# Fitting a two-helix binder onto KAD

## The starting design and how it sits

The target is KAD, the adenylate kinase of *Hepatospora eriocheir*, an enzyme family that moves phosphate between adenine nucleotides.

Target: MEAIYFSFIGKPGCGKSTILKQINEEYHVNVIFLGEELRKRKLVNGSDLLSTEKLECILEEMIKGIKQTHADKKEITIIFDGFPRTLSQISGKFPLKSTFVINIDENVAKERINNRKGNRNDDKDNKVIEERFKKFFKETQPAIENLKSLDLVIEIDGNKSKEEVYKKVKDVIEEKKYFKKKI

The binder is a 69-residue miniprotein.

Starting binder: MSEKLREFLREEYKNNIKALKRSLKYLLEYSERNGENSEEIVEEVDEFLEGFIEGMAELLARRLKEFLQ

Predicted structure:
């Protein structure tokens, strides 16, 4: 059995979760929600306590479970949600076919997050968003640029409406024949 | 050193330098837009460079190991 790997990486507030849930409903894919899994195991991804090797072991365990569920298939599609997040996490064990990077302007992200809280402009919330963007530029952007130099990145404009962003992602998936539709 | 190894290393360094330049540009533009002073910017760049160097070294070591197999 062969596994084909993809990744979705998004700036804060880009709506990545919604997109992945919709993809999971429409296509035969297996999404690994890594952040959720690490919290469930009471581990912290990217912290001082979790090496790349340990993270890879966790991913291998999750992939093994997916393969067992689909033992009758010759090929499965696996989508990493929020992996790799750093250069050190780029791995030859899970060679990426492609990575969807959902870009969003910081001001648009702030508007979306504040609007969910009843249109309040909270300076504390804005500072949290600013810190998340800074961390993204320091830790995740280098991984994206490395993958981009290998032609493994598809950039998606996340400033559009949810419907437009999802349509763009679908158009790429279908043009490139990346995922099989469930119908 | 074989010609294939030299070319592999040259491409890896070229790609990593490109990734460094683009990533640092984003960080610097963000720091300036948010009004960070010179001391804050130097600290952010130091943290960025340390992380980049460690990440690059680990990634290159893995890709070299695969290349030699």
């Amino acid at each position: 059995m062969e596994a084909i790997y993809f990744s979705f990486i998004g700036k804060p507030g880009c709506g990545k979760s919604t997109i992945l849930k919709q993809i999971n409903e429409e296509y035969h894919v297996n999404v690994i929600f890594l952040g959720e899994e690490l919290r469930k195991r009471k581990l912290v991804n990217g912290s001082d306590l979790l090496s790349t090797e340990k993270l890879e072991c966790i991913l291998e365990e999750m992939i093994k479970g997916i393969k067992q569920t689909h033992a009758d298939k010759k090929e499965i599609t696996i989508i990493f949600d929020g992996f790799p997040r750093t250069l050190s996490q780029i791995s030859g064990k899970f060679p990426l076919k492609s990575t969807f990077v959902i870009n969003i302007d910081e001001n648009v992200a702030k508007e979306r997050i504040n609007n969910r809280k009843g249109n309040r402009n909270d300076d504390k919330d804005n500072k949290v968003i600013e810190e998340r963007f800074k961390k993204f530029f320091k830790e995740t952007q280098p991984a994206i640029e490395n993958l981009k130099s290998l032609d493994l990145v598809i950039e998606i404009d996340g400033n559009k409406s949810k419907e437009e962003v999802y349509k763009k992602v679908k158009d790429v998936i279908e043009e490139k024949k990346y995922f099989k539709k469930k119908i | 050193m074989s010609e294939k190894l030299r070319e592999f290393l040259r491409e890896e360094y070229k790609n990593n330098i490109k990734a460094l330049k683009r990533s640092l540009k984003y960080l610097l533009e963000y720091s300036e837009r948010n009004g960070e002073n010179s001391e804050e910017i130097v600290e952010e760049v130091d943290e960025f460079l340390e992380g980049f160097i460690e990440g690059m070294a680990e990634l290159l070591a893995r890709r070299l190991k695969e290349f030699l197999q």

Both the structures and the binding changes described here are a computational model's predictions, not observations.

In the modelled complex, helix 1 of the binder lies along target helices. Its Tyr30 packs among target Glu106, Phe133, Lys134 and Phe137, Tyr26 packs on Phe137 and Gln141, and Asn15 reaches Ser149. Helix 2 sets Phe48 on target Lys138 and Pro142, and Phe52 on Leu87 and Pro142. Binder Glu44 and Glu47 form salt bridges with target lysines, while Leu59 packs on Ile90 in a target loop.

Each mutant below carries several edits at once, made on the best design so far.

## Both helices: Ser149, Lys138 and Leu87

What happens when helix 1 takes Asn15Thr and Leu27His while helix 2 takes Phe52Leu and Arg62Asn? The mutant is predicted to bind far worse, and the starting design remains the best design so far. Asn15 packs on target Ser149, Leu27 on Lys138 and Phe52 on Leu87 and Pro142, while Arg62 pairs with Glu56. The model finds no reliable placement for the mutant, so its new contacts cannot be read. Polar His27 may suit Leu27's packing role poorly, though the four edits cannot be separated.

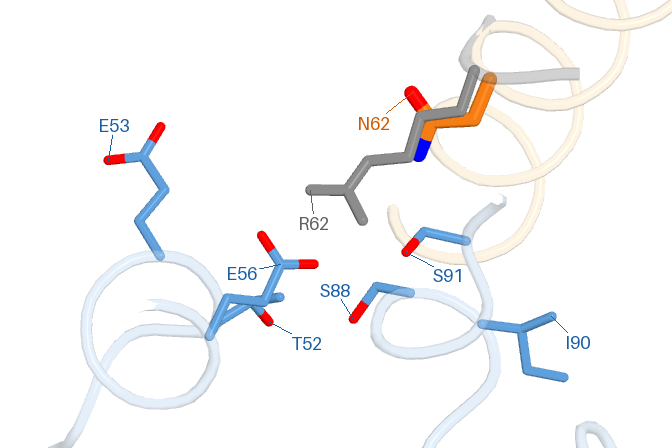
Arg62Asn near target Thr52, Glu53, Glu56, Ser88, Ile90 and Ser91, with the old side chain gray, the new one orange and the target blue. Each close-up shows one of several predicted models, with close polar atoms joined by dashes; some don't hold up in repeat predictions, and the text doesn't count them.

Can the same surface take Ala19Gly on helix 1 with Phe48Trp, Phe52Val and Glu58Gln on helix 2? Predicted affinity is far lower, so nothing is carried forward. Ala19 packs on target Glu145 and Asn146, Phe48 on Lys138 and Pro142, Phe52 on Leu87 and Pro142, and Glu58 on Ser88. Again the mutant's position is too uncertain to interpret. Val52 is smaller than Phe52 and perhaps covers less of the target.

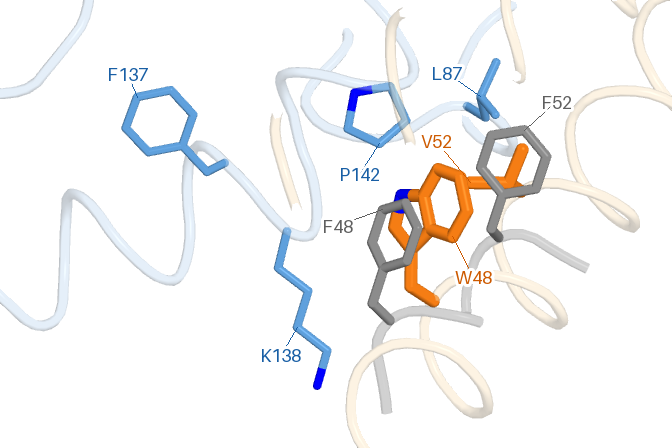
Phe48Trp and Phe52Val, with target Leu87, Phe137, Lys138 and Pro142.

## The helix 1 face: Phe137, Gln141 and Glu145

How does helix 1 respond to Leu5Val, Lys14Glu, Ser23Ala and Tyr26Ile? The mutant scores level with the best design so far, which stays unchanged. Positions 5 and 14 have no lasting target contact before or after. Ala23 still packs on target Gln141 and Pro142, as Ser23 does, and Ile26 keeps Tyr26's packing on Phe137 and Gln141. The kept contacts fit the level result, suggesting that neither the serine hydroxyl nor the tyrosine ring is essential here.

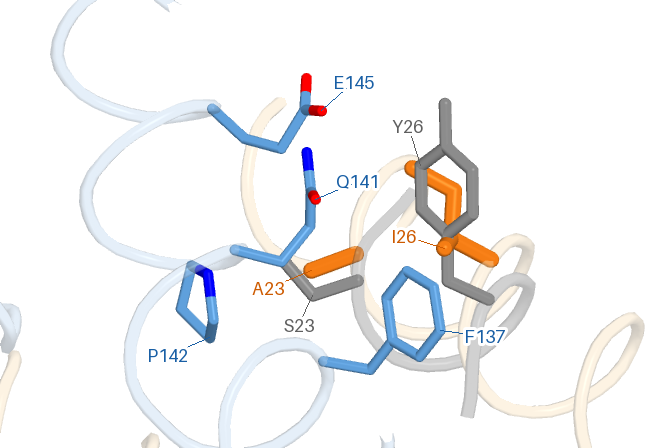
Tyr26Ile and Ser23Ala, with target Phe137, Gln141, Pro142 and Glu145.

What if helix 1 receives Asn15Ile, Ser23Glu and Tyr30Arg, and helix 2 receives Phe52Tyr? This mutant ranks far worse and is set aside. Tyr30 has the richest contacts of the four: it packs on target Glu106, Phe133, Lys134 and Phe137, and hydrogen-bonds to Glu106 and to the backbone of Glu130. With no dependable pose for the mutant, the replacements' contacts are unknown. Losing the aromatic ring of Tyr30 is a plausible cost, but not an isolated one.

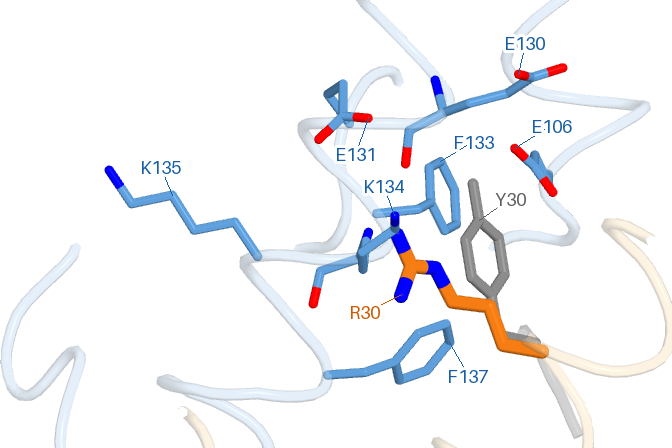
Tyr30Arg laid onto the earlier design's pose, near target Glu106, Glu130, Glu131, Phe133, Lys134, Lys135 and Phe137.

Will Asn15Gln and Asn16Tyr on helix 1 work alongside Phe48Asp and Glu58Asp on helix 2? The mutant is predicted to bind much more weakly, leaving the best design so far in place. Asn16 hydrogen-bonds to target Asn146, and Phe48 packs on Lys138 and Pro142. The model cannot place this mutant securely. Asp48 swaps a hydrophobic ring for a charge, which likely suits Pro142 less well.

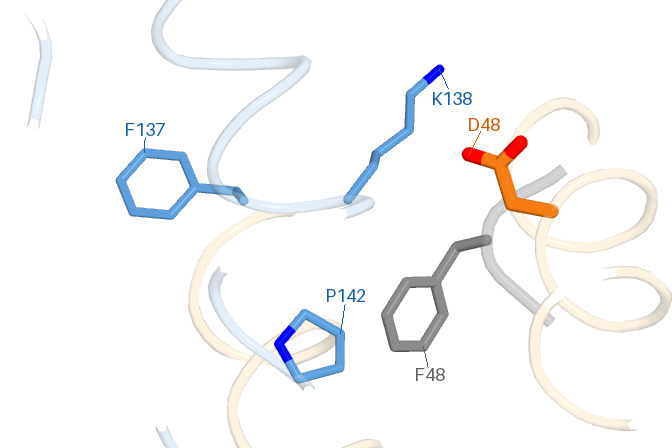
Phe48Asp laid onto the earlier design's pose, with target Phe137, Lys138 and Pro142.

What do Arg22His and Tyr26Ile on helix 1 do together with Glu58Leu and Arg63Leu on helix 2? The result scores far below the best design so far, and the edits are dropped. Arg22 forms a salt bridge with target Glu145, although Lys148 lies near with the same charge. Arg63 hydrogen-bonds to Asn146. No trustworthy pose shows what replaces these contacts. Since Tyr26Ile was tolerated in an earlier mutant, the trouble probably lies elsewhere, perhaps in Arg63Leu, which removes a polar partner for Asn146.

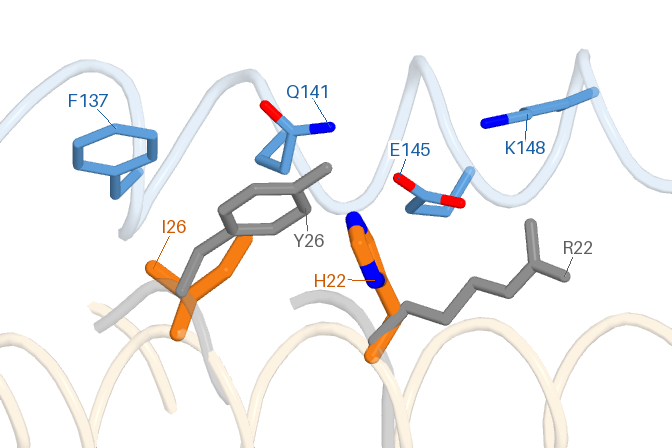
Tyr26Ile and Arg22His laid onto the earlier design's pose, near target Phe137, Gln141, Glu145 and Lys148.

## From Ser149 to Glu130 and Ile90

What changes with Asn15Val and Asn34Lys on helix 1, plus Met56Ala and Leu59Ser on helix 2? The mutant is predicted to bind better, and all four edits carry forward. Val15 packs on target Asn146, Ser149 and Leu150, where Asn15 met only Ser149. Lys34 gains salt bridges with Glu106 and Glu130, despite nearby Lys110. Ser59 trades packing on Ile90 for a hydrogen bond to its backbone, and position 56 still only grazes Leu87. Lys34's positive charge between acidic partners may help, though no edit is tested alone.

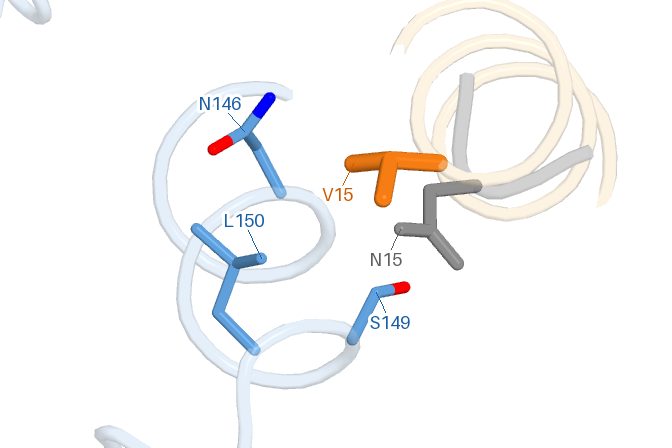
Asn15Val, with target Asn146, Ser149 and Leu150.

Does the new surface accept Val15Glu on helix 1 and Phe52Tyr, Gly55Thr and Ser59Trp on helix 2? Predicted binding falls far below that of the best design so far, which is kept. Before the edits, Val15 packs on target Asn146, Ser149 and Leu150, Gly55 lies lightly against Leu87 and Ser88, and Ser59 hydrogen-bonds to the backbone of Ile90. The mutant has no settled pose. A charged Glu15 may be a poor substitute for Val15's hydrophobic packing.

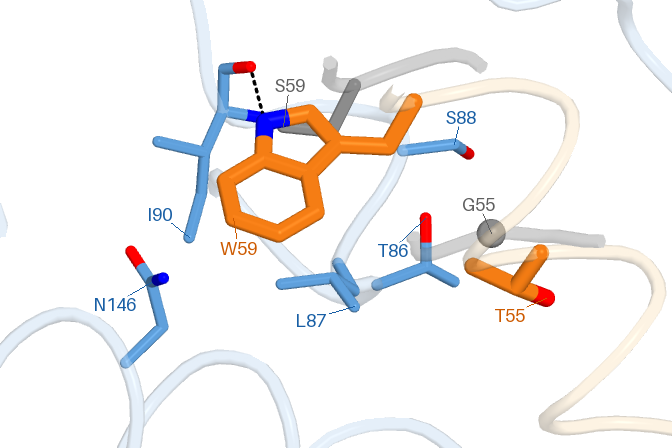
Ser59Trp and Gly55Thr, with target Thr86, Leu87, Ser88, Ile90 and Asn146.

## The acidic patch and the Lys93 loop

How does the binder fare with Tyr26Phe and Tyr30Thr on helix 1, and Glu44Thr and Arg62Glu on helix 2? It ranks far worse, so the previous best stands. Glu44 bridges to target Lys134 and Lys138, and Arg62 now pairs with Glu53 while packing on Thr52 and Ser91. The model gives no firm position for the mutant. Glu62 would bring a negative charge towards Glu53, a likely source of repulsion, but three other edits accompany it.

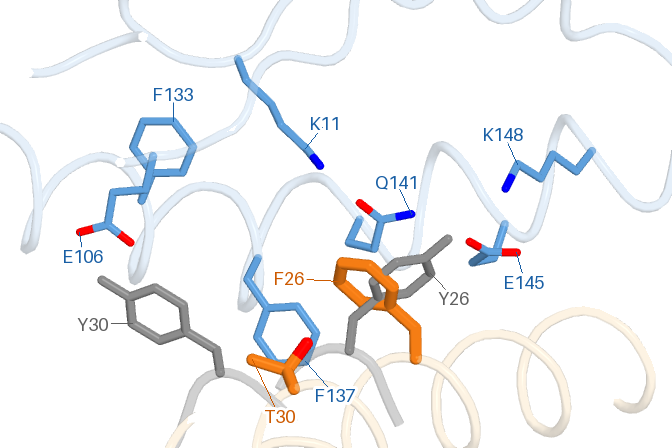
Tyr26Phe and Tyr30Thr, near target Lys11, Glu106, Phe133, Phe137, Gln141, Glu145 and Lys148.

What do Tyr26Ile on helix 1 and Gly55Ala, Arg62His and Glu66Tyr on helix 2 bring? Predicted affinity is higher, and all four edits join the best design so far. Ile26 keeps the packing on target Phe137 and Gln141. Ala55 packs on Leu87 and Ser88, which Gly55 only brushes. His62 still packs on Thr52 and Ser91, with a hydrogen bond to Glu53 replacing the salt bridge. Tyr66 packs on Lys93, a contact Glu66 lacks; its aromatic ring may suit that lysine, but the gain belongs to the group.

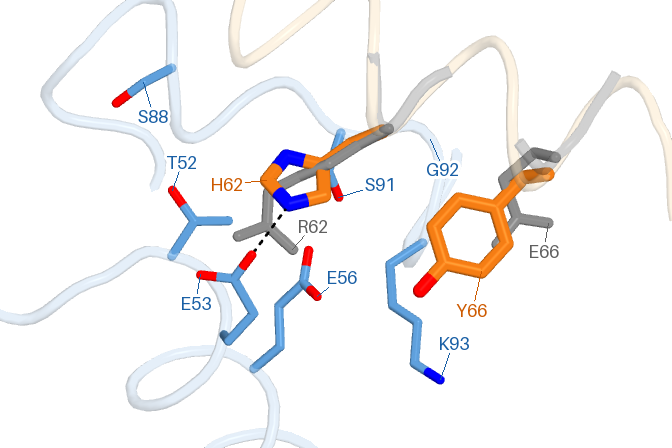
Arg62His and Glu66Tyr, with target Thr52, Glu53, Glu56, Ser88, Ser91, Gly92 and Lys93.

Can larger side chains serve, with Ser23Tyr on helix 1 and Phe48Tyr, Phe52Trp and His62Arg on helix 2? The mutant is predicted to bind worse and is not kept. Tyr23 adds a hydrogen bond to the backbone of target Phe137, Trp52 retains its predecessor's packing, and Arg62 gains a salt bridge with Glu56 but loses the hydrogen bond to Glu53. Tyr48 packs on Phe137 and Lys138 but no longer on Pro142. Elsewhere, Val15 loses packing on Asn146 and Ser149. These mixed changes do not clearly explain the drop.

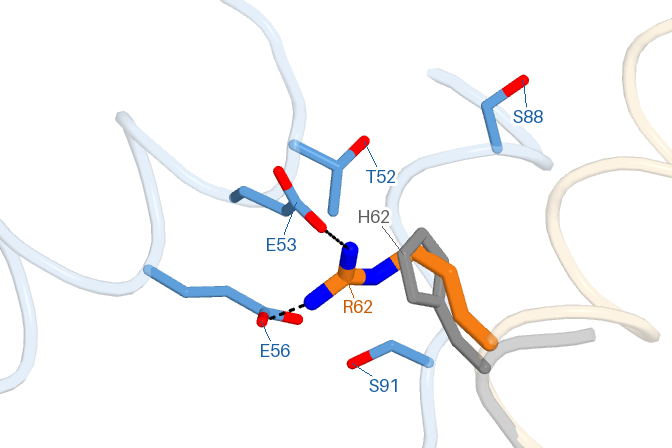
His62Arg, with target Thr52, Glu53, Glu56, Ser88 and Ser91.

## Helix 2 against Lys134, Leu87 and Lys93

How does helix 2 take Glu44Asp, Ala55Val, Ala56His and Tyr66Val? The mutant scores far below the best design so far, which stays. Asp44 keeps the salt bridge with target Lys134 and adds one with Lys138, and Val55 still packs on Leu87 and Ser88. Val66, however, has only slight contact with Lys93, and Tyr30 loses its hydrogen bond to Glu130's backbone. Val66's smaller, non-aromatic side chain may matter, but the contacts do not account for so large a fall.

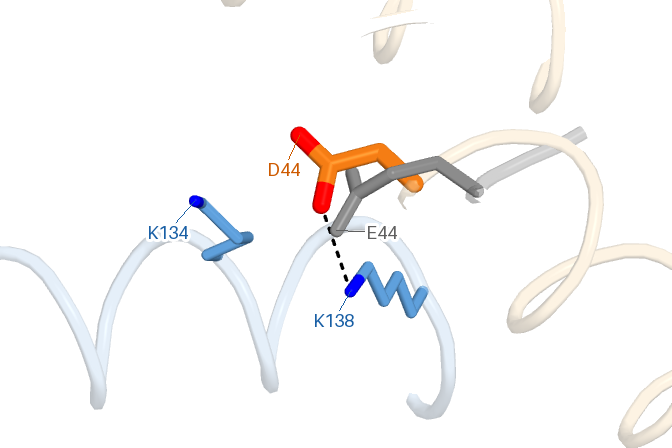
Glu44Asp, with target Lys134 and Lys138.

What follows from Lys18Glu and Ala19Met on helix 1 with Glu44Gln and Ala55Ser on helix 2? Predicted binding is far weaker, and the edits are left behind. Lys18 packs on target Ser149, whereas Glu18 has no stable contact. Met19 adds packing on Leu87, but Ser55 loses Ser88. Gln44 hydrogen-bonds to Lys138 in place of Glu44's salt bridge with Lys134; losing that negative charge plausibly contributes.

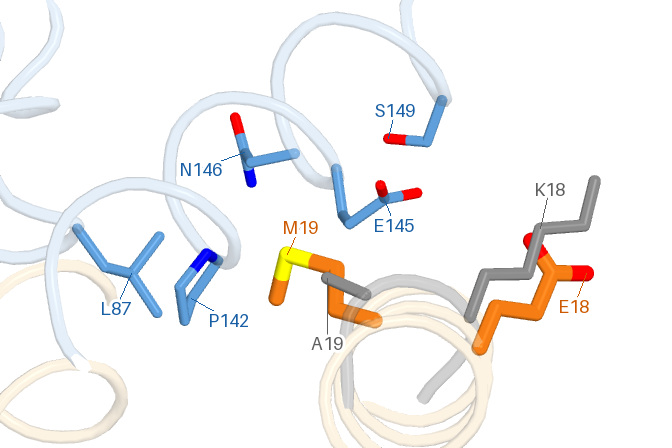
Ala19Met and Lys18Glu, with target Leu87, Pro142, Glu145, Asn146 and Ser149.

Does Asn16Ser on helix 1 combine well with Glu44Ala, Phe52Leu and His62Phe on helix 2? It ranks far worse, and the best design so far is unchanged. Asn16 hydrogen-bonds to target Asn146, Glu44 bridges to Lys134, and His62 hydrogen-bonds to Glu53. The mutant's pose is too unsure to show what remains. Phe62 cannot hydrogen-bond to Glu53 through its side chain, one possible loss among several.

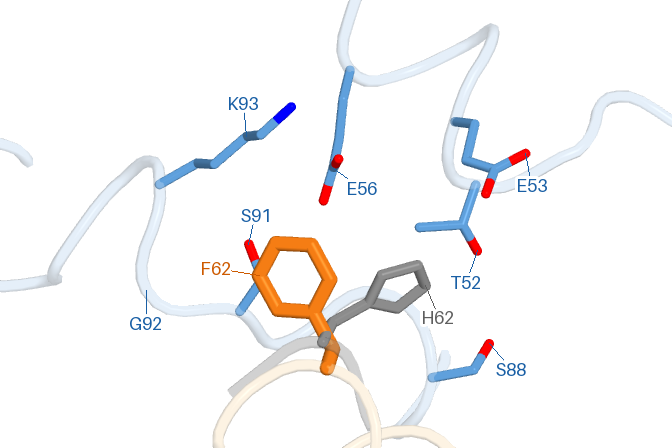
His62Phe, with target Thr52, Glu53, Glu56, Ser88, Ser91, Gly92 and Lys93.

## Helix 1 from Ser149 to Glu130, with helix 2 beside it

What is the effect of Lys18Glu and Ser23Leu on helix 1 with Glu44Lys and Tyr66Phe on helix 2? The mutant is predicted to bind far more weakly, so it is not adopted. Leu23 packs more widely, reaching target Phe137 and Glu145, and Phe66 keeps Lys93 while adding Ser91 and Gly92. Glu18 makes only faint contact with Ser149, and Lys44 has no lasting contact. Lys44 probably suffers from placing a positive charge near Lys134, and the added packing does not rescue the prediction.

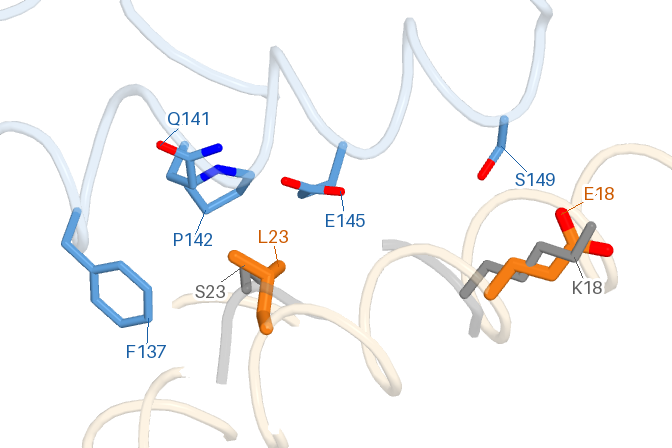
Ser23Leu and Lys18Glu, with target Phe137, Gln141, Pro142, Glu145 and Ser149.

How do Asn16His, Leu27Gln and Lys34Arg on helix 1 behave with Ser59Met on helix 2? Predicted affinity is far lower, and the best design so far holds. His16 packs on target Leu87 but gives up the hydrogen bond to Asn146. Gln27 makes slighter contact with Lys138, and Arg34 loses the salt bridges with Glu106 and Glu130. Met59 packs on Leu87 and Ile90, but its side chain is poorly suited to replace Ser59's hydrogen bond to Ile90's backbone, a likely part of the cost.

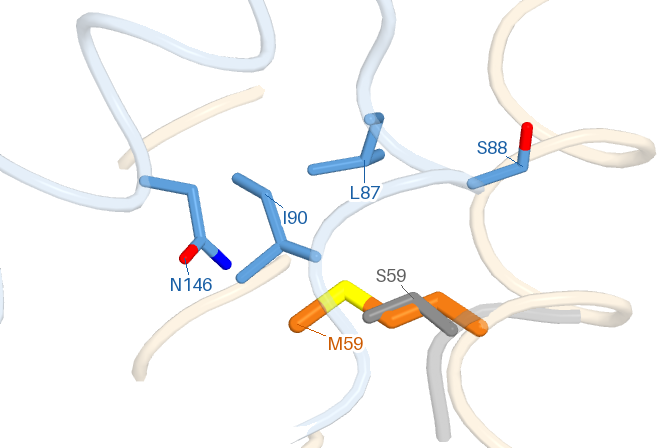
Ser59Met, with target Leu87, Ser88, Ile90 and Asn146.

## The final design

The overall best is the mutant that added Tyr26Ile, Gly55Ala, Arg62His and Glu66Tyr to the earlier Asn15Val, Asn34Lys, Met56Ala and Leu59Ser. It is predicted to bind far better than the starting design.

Final binder: MSEKLREFLREEYKVNIKALKRSLKILLEYSERKGENSEEIVEEVDEFLEGFIEAAAESLAHRLKYFLQ

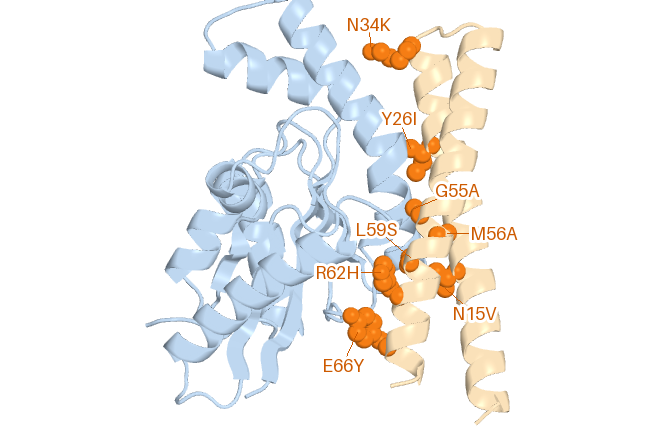
The whole final complex, with the target pale blue, the binder pale orange and side chains that differ from the start as orange spheres.

## What this target wants from a binder

The predictions favor a hydrophobic centre framed by matched charges. Phe48 and Phe52 serve target Leu87, Lys138 and Pro142; every mutant changing either one ranks lower, even with another aromatic, though always among other edits. Tyr30 combines packing with hydrogen bonds, and neither Arg nor Thr replaces it successfully. Position 26 is more forgiving, since Ile works.

Near Ser149, Val15 is favored, but Ile15 appears in a failed group, so hydrophobicity alone is no guarantee. Small residues suit positions 23 and 55. Ser59 fits beside Ile90, where Trp and Met accompany large losses.

For charge, the predictions favor Glu44 facing Lys134 and Lys34 facing Glu106 and Glu130. Even Asp44 and Arg34 occur in much weaker mutants, so the right sign may not be enough. His62 and Tyr66 suit the Glu53 to Lys93 edge; a negative charge at 62 is best avoided. Because edits came in groups, these are preferences to test singly, not proven rules.